# Substitutions in a nanobody against a Corynebacterium regulator

The target is a putative HTH3-type transcriptional regulator from Corynebacterium.

Target sequence: MQSPPPDLDWKTYGSALAHRIRLLRVDADMTQEELGQRAGMSRNQVQNFERGHGTGKNGRVLNPTMEKIYQLAYALNVPPAVLLPDVGRKVQPRSSSAEDPPTLEEIQNVDIVWSHAVVRDSESEDAQA

Starting nanobody, numbered sequentially rather than by an antibody scheme: QVQLQESGGGLVQPGSSLRLSCAASGFSFRFSNMHWVRQAPGKGPEWVSIIRSFDGSTNYATSVKGRFSISRDNPSKTLYLQMNSLRPEDSAVYYCARGRPSDDDPERLFEPKYRGQGTQVTVSS

Structure prediction before any mutation:
């Protein structure tokens, strides 16, 4: 057991997040500028997110704050969990989503696991979570 | 590519009911707000109803509130409009339309990119 936390390969997690943001933005027929306006970000910030780049000139690995993740989820009209790589899976040193990026269809199914884990209510997405 | 196919229209008498369906594919239906819009001959387009993806909340145009009910079935990617107590002024081509995530520009809902081909509803005695 590692203590402190294991050294996660944040490049893989950042890339997986970047992929999801781009995929959902394109699906929603938004420009990077439109997404930025809705999320309270500049177009350049959105572009950097979609490149997997963090803050800074030579791009540290993308590792945004919870605030940025929630702003993007709000603007894209998706649950925040849809943006998070490997939701519902054990956290590994490298993100499996980065090596096998999900399709749009696969992303749409990610949040069902938790909303129905206790009650198995796949008939309604909002019934008795 | 967004694909929307409306069905269920027809010729009916005043007071009748109809249920419209819209089969969707080519986009994230589950995460899309969905609308019904209509256009009568010689008239401008009219927004009818929305059902939102996030919380399932609905809103209706004043002219149909209390008579029409919008619903969706995410597993089958199908949108519905139950139209009760139909009136001659409800006669129109009804279109299913995909809304954008946060703000819907009503004019964009009538662009072919965001709507289907429509189904004709005619209410006459």
């Amino acid at each position: 057991m590692q203590s402190p936390p294991p050294d996660l390969d944040w490049k893989t997690y950042g890339s997986a997040l970047a992929h999801r943001i781009r995929l959902l933005r394109v699906d929603a027929d938004m420009t990077q500028e439109e997404l930025g306006q809705r999320a309270g970000m500049s177009r350049n910030q959105v572009q950097n997110f979609e490149r997997g780049h963090g803050t800074g000139k030579n791009g540290r690995v993308l590792n945004p704050t919870m605030e940025k993740i929630y702003q993007l989820a709000y603007a894209l009209n998706v649950p925040p969990a849809v943006l998070l790589p490997d939701v519902g899976r054990k956290v590994q040193p490298r993100s499996s989503s980065a090596e096998d990026p999900p399709t749009l269809e696969e992303i749409q199914n990610v949040d069902i696991v938790w909303s129905h884990a206790v009650v198995r209510d796949s008939e309604s997405e909002d019934a008795q979570a | 590519q967004v694909q929307l196919q409306e069905s269920g229209g027809g010729l009916v008498q005043p007071g009748s009911s109809l249920r419209l369906s819209c089969a969707a594919s080519g986009f994230s239906f589950r995460f899309s707000n969905m609308h019904w819009v209509r256009q009568a001959p010689g008239k401008g387009p009219e927004w009818v109803s929305i059902i939102r993806s996030f919380d399932g909340s609905t809103n209706y145009a004043t002219s149909v509130k209390g008579r029409f009910s919008i619903s969706r079935d995410n597993p089958s990617k199908t949108l519905y409009l139950q139209m009760n107590s139909l009136r001659p002024e409800d006669s129109a081509v009804y279109y299913c339309a995909r809304g954008r995530p946060s703000d819907d520009d009503p004019e964009r809902l009538f662009e072919p990119k965001y709507r289907g081909q429509g189904t004709q509803v005619t209410v006459s005695s």

Every structure and outcome here comes from computational prediction, and none has been measured in an assay.

## CDR3 and CDR2

Is R to I at position 98, in the binder's CDR3, a gain or a loss for binding?

It is predicted to be a large loss. R98 forms a salt bridge with target D27, lies against it and hydrogen-bonds to its backbone. Isoleucine has neither the charge nor the side-chain donors for this, which probably explains why the mutant cannot be placed reliably on the target. The starting design remains the parent sequence.

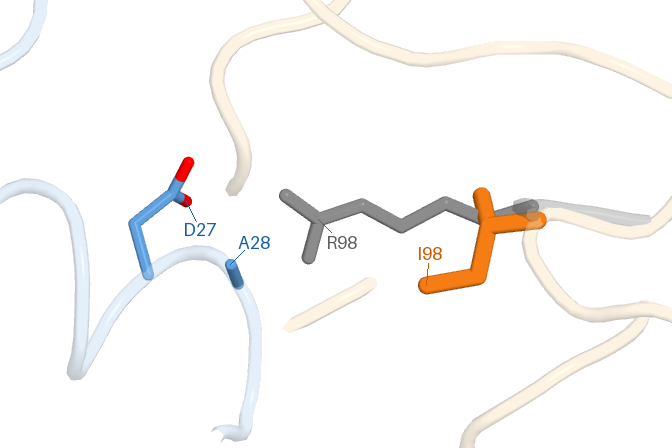
R to I at position 98, laid onto the parent's pose, with the old side chain gray, the new one orange and target D27 and A28 blue. These views use one predicted model apiece and draw its polar contacts as dashes; only those that persist from model to model count as bonds in the text.

Would I regret ordering R98's neighbouring loop, CDR2, with F to I at position 54?

No, predicted binding improves. F54 only grazes target N77, whereas I54 rests against N77, V78 and P79 in a target loop. A compact, branched side chain may fit this surface more comfortably than a flat ring. This mutant becomes the parent sequence.

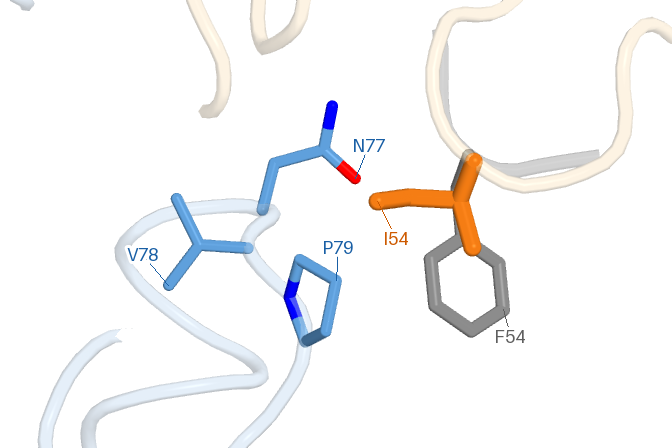
F to I at position 54, beside target N77, V78 and P79.

Is K to N at position 113, in CDR3, likely to harm binding?

Yes, the predicted harm is severe. K113 makes a salt bridge with target D29, and the mutant has no dependable modelled pose. Asparagine is shorter and neutral, so the loss of that charge pair is the likely cause. K113 stays.

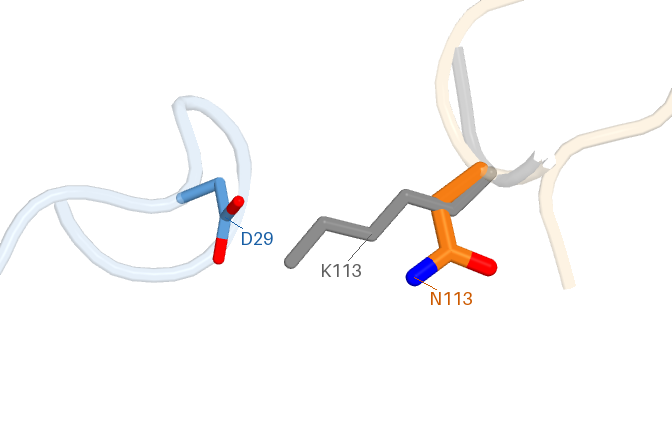
K to N at position 113, laid onto the parent's pose near target D29.

Does S to D at position 53, in CDR2, disrupt association with the target?

Yes, modelled association is strongly disrupted. Serine and aspartate both hydrogen-bond to target N77, but in the mutant binder S28 loses its packing against target L104, and binder I54 loses target P79. A negative charge may be unwelcome near this rather acidic site, even though the local bond survives. The parent sequence keeps S53.

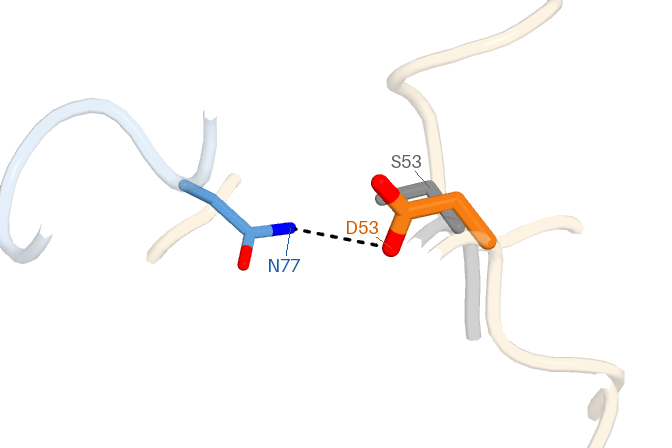
S to D at position 53, beside target N77.

## CDR1 and the middle of CDR3

Does F to L at position 29, in CDR1, improve complementarity at the interface?

No, computed binding is far worse. F29 makes a backbone hydrogen bond to target Q108, while L29 has no lasting contact. The binder shifts: its S28 trades a backbone bond to target D27 for one to Q108 and leaves L104, and its F31 leaves target V78. Binder R100 gains contacts with target A28 and D29, apparently too little to compensate. The phenylalanine ring may support the shape of CDR1, and it is retained.

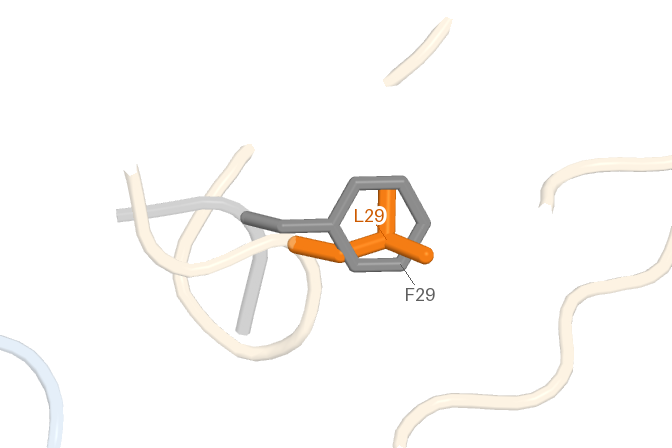
F to L at position 29, with the old binder laid onto the new pose.

Does F to H at position 27, also in CDR1, count as a gain or a loss?

The prediction is a heavy loss. F27 only brushes target D27, L104 and Q108, yet the histidine mutant finds no convincing pose. Such light contacts do not explain the result, though a smaller, more polar ring could unsettle the loop's own packing. F27 stays.

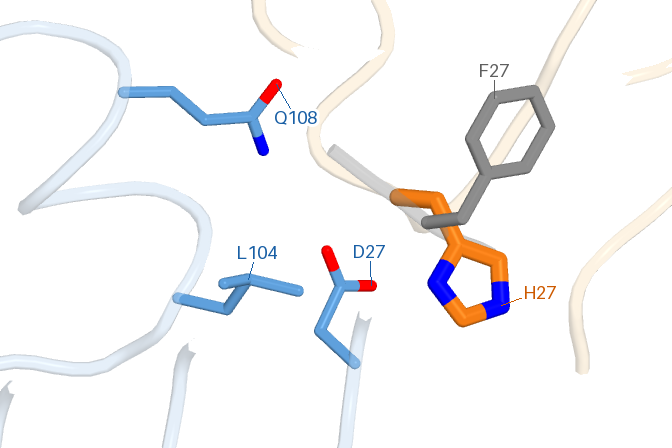
F to H at position 27, laid onto the parent's pose near target D27, L104 and Q108.

Is P to Y at position 101, in CDR3, a substitution I would regret?

Probably, since predicted binding falls sharply. P101 sits against target A28, L76 and N77. Tyrosine instead meets target M30 and R38 and hydrogen-bonds to E34. Elsewhere, binder S28 leaves target L104, and framework residue K77 of the binder loses its salt bridge to target E105. The bulky ring seems to buy its new contacts at the expense of the wider fit, and the parent sequence is unchanged.

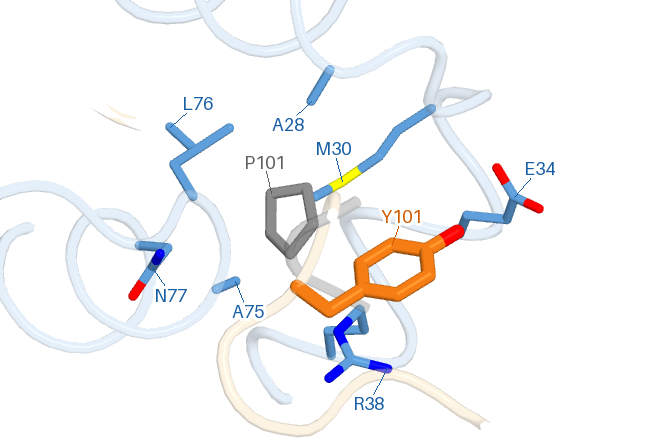
P to Y at position 101, among target A28, M30, E34, R38, L76 and N77.

Is R to Q at position 30, in CDR1, likely to be harmful?

Yes, it is expected to be very harmful to binding. In the parent, R30 makes only glancing contact with target Q108, and the glutamine mutant cannot be positioned with confidence. The contacts give no clear reason, although positive charge may help at a distance against an acidic target. R30 is kept.

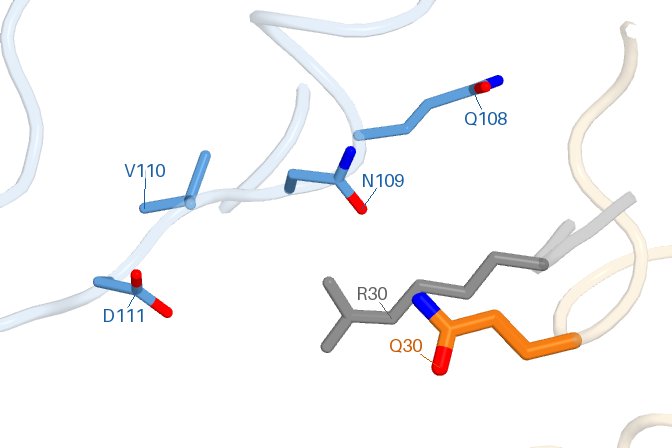
R to Q at position 30, near target Q108, N109, V110 and D111.

Does F to W at position 31, in CDR1, disrupt the binder's association?

No, association is predicted to improve. F31 packs against target L24, V78, P79, V82 and Q108. After a shift in pose, W31 lies against V78, P79 and V82. The larger ring may cover this hydrophobic patch better, though the contacts alone do not account for the gain. W31 joins I54 in the parent sequence.

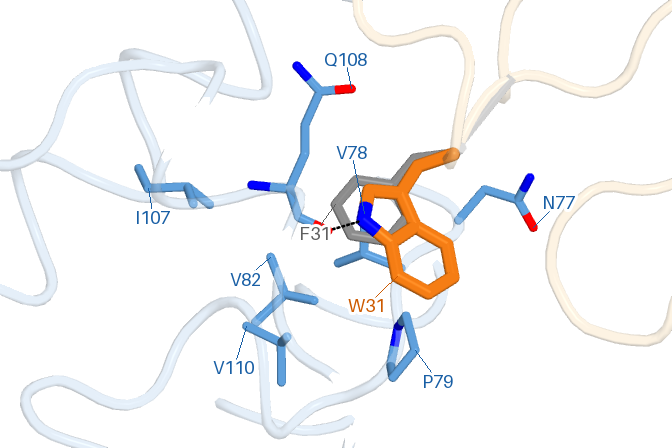
F to W at position 31, among target V78, P79, V82, I107 and Q108.

Does S to A at position 28, in CDR1, make the interface more complementary?

Yes, computed binding improves. Both residues make a backbone hydrogen bond to target D27 and touch L104 and Q108. The pose shifts and binder S102 loses contact with target R38, so no new contact explains the gain. A methyl group may simply suit the neighbourhood of target L104 better than a polar side chain does. The substitution is carried forward.

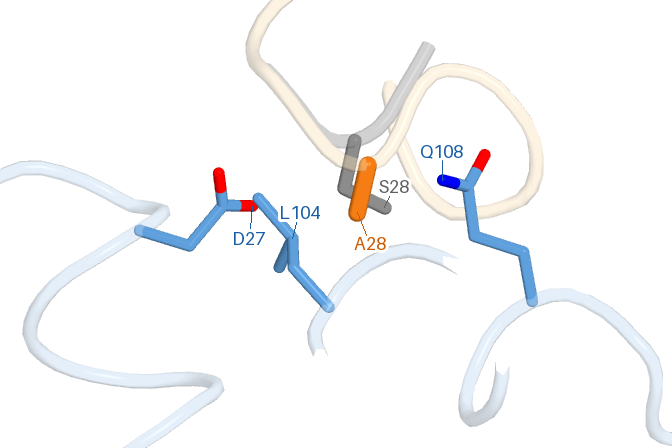
S to A at position 28, beside target D27, L104 and Q108.

Is N in place of the neighbouring phenylalanine, F to N at position 29, a gain or a loss?

It is a large predicted loss. The parent's F29 has its backbone hydrogen bond to target Q108, while the mutant has no reliable pose. Asparagine offers the same backbone atoms, as leucine does, so the two results suggest that the ring holds that backbone in position. F29 stays.

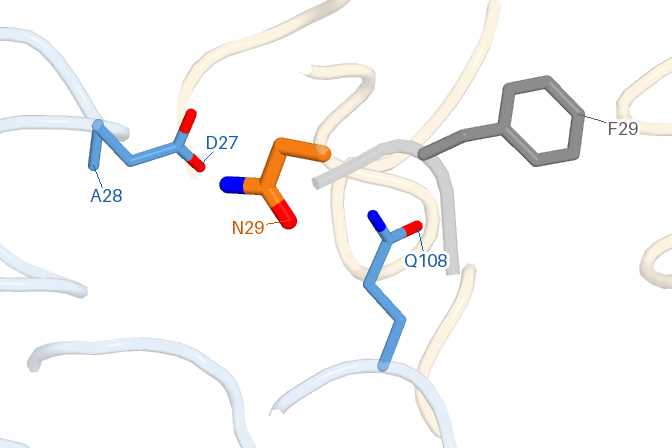
F to N at position 29, laid onto the parent's pose near target D27, A28 and Q108.

## Target D27 and D29, and the loop from N77 to P79

With W31 and A28 now in the binder, is K to N at position 113 likely to be harmful?

Yes, predicted binding is again far worse. K113 still pairs with target D29, and the mutant again lacks a trustworthy pose. The improvements in CDR1 apparently cannot make up for that salt bridge, and lysine is retained.

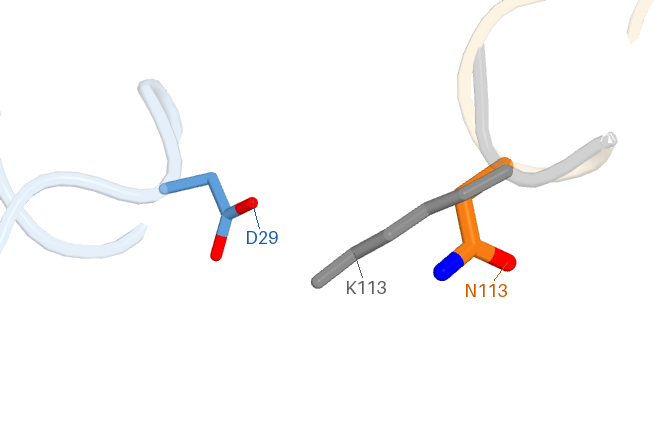
K to N at position 113, overlaid on the parent's pose beside target D29.

Does reversing the CDR2 substitution, with I to F at position 54, disrupt association?

Yes, modelled association weakens. This time phenylalanine reaches target N77, V78 and P79, just as isoleucine does, but the binder moves. Its W31 gains a backbone hydrogen bond to target N77 and loses its bond to the backbone of target I107, while its N33 loses a bond to target N77. Accommodating the ring seems to cost the fit nearby. I54 stays.

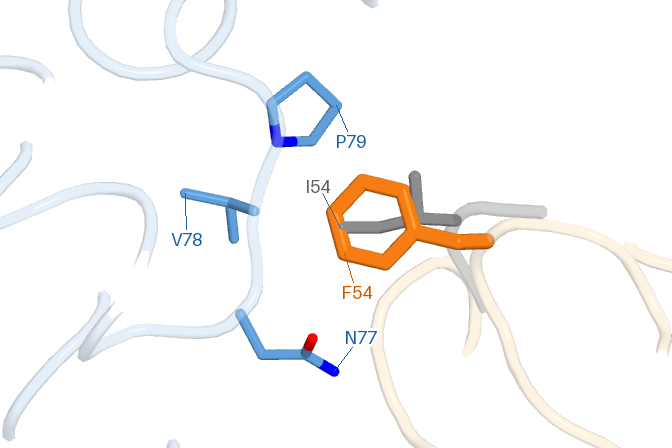
I to F at position 54, beside target N77, V78 and P79.

Does R to H at position 98, in CDR3, improve complementarity?

No, binding is expected to be far worse. R98 has its salt bridge, packing and hydrogen bond with target D27, whereas the mutant cannot be placed with any certainty. Histidine is polar, but shorter and mostly uncharged at neutral pH. Together with isoleucine, it suggests that this position needs reach and positive charge. R98 is kept.

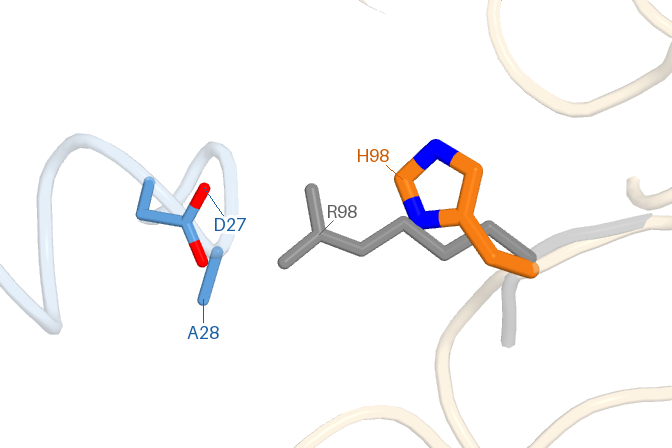
R to H at position 98, laid onto the parent's pose near target D27 and A28.

Would you call I to Y at position 54, in CDR2, a gain or a loss?

The prediction is a loss. I54 spans target N77, V78 and P79, but Y54 keeps only P79. As the pose shifts, binder P101 gains a backbone hydrogen bond to target R38, while the bonds from binder W31 and N33 to target I107 and N77 disappear. Phenylalanine costs the same bonds, which points to an awkward fit for aromatic rings here. The parent sequence stands.

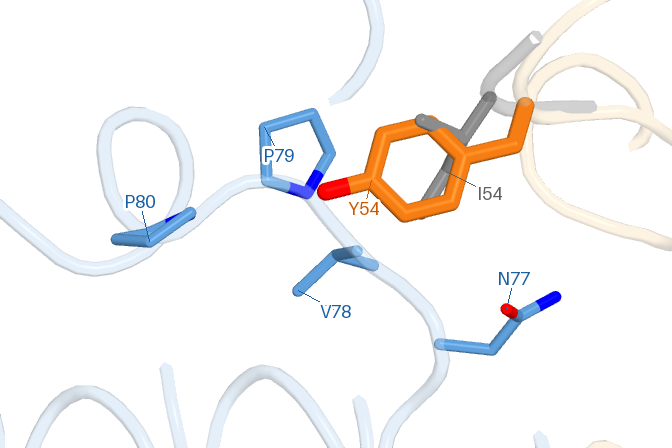
I to Y at position 54, beside target N77, V78, P79 and P80.

## The whole interface

The best design carries S to A at position 28, F to W at position 31 and F to I at position 54. Its predicted binding is far better than that of the start, and its interface is modelled with moderate confidence.

Its sequence is: QVQLQESGGGLVQPGSSLRLSCAASGFAFRWSNMHWVRQAPGKGPEWVSIIRSIDGSTNYATSVKGRFSISRDNPSKTLYLQMNSLRPEDSAVYYCARGRPSDDDPERLFEPKYRGQGTQVTVSS

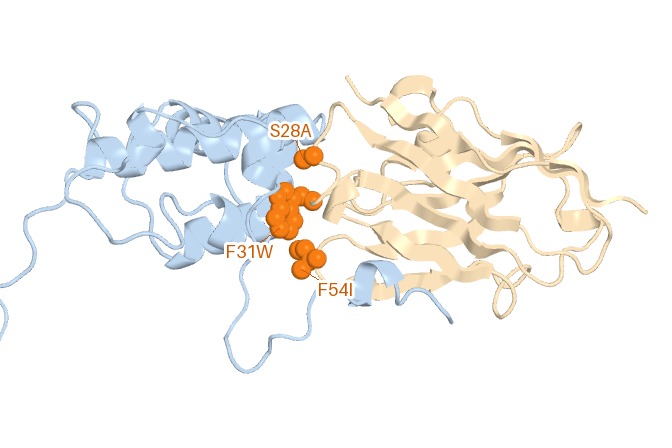
The final complex, with the target pale blue, the binder pale orange and the side chains that differ from the start as orange spheres.

The predictions favor long, positively charged side chains opposite the target's acidic residues, especially binder R98 against target D27 and binder K113 against target D29. Binder R100 and K77 also pair with target E34 and E105, though no mutant tests them.

Against the target's hydrophobic surfaces, the predictions favor a side chain sized to each spot: tryptophan at binder position 31 over target V78, P79 and V82, isoleucine at 54 along target N77 to P79, and alanine at 28 beside target L104. They also favor keeping the binder's F27, F29 and R30, whose side chains seem to matter more than their direct contacts suggest, along with S53 and P101.

The binder changes to avoid, by these predictions, are removing positive charge at 30, 98 or 113, putting aspartate at 53, replacing the phenylalanines at 27 and 29 with smaller or more polar residues, and placing an aromatic ring at 54 or tyrosine at 101.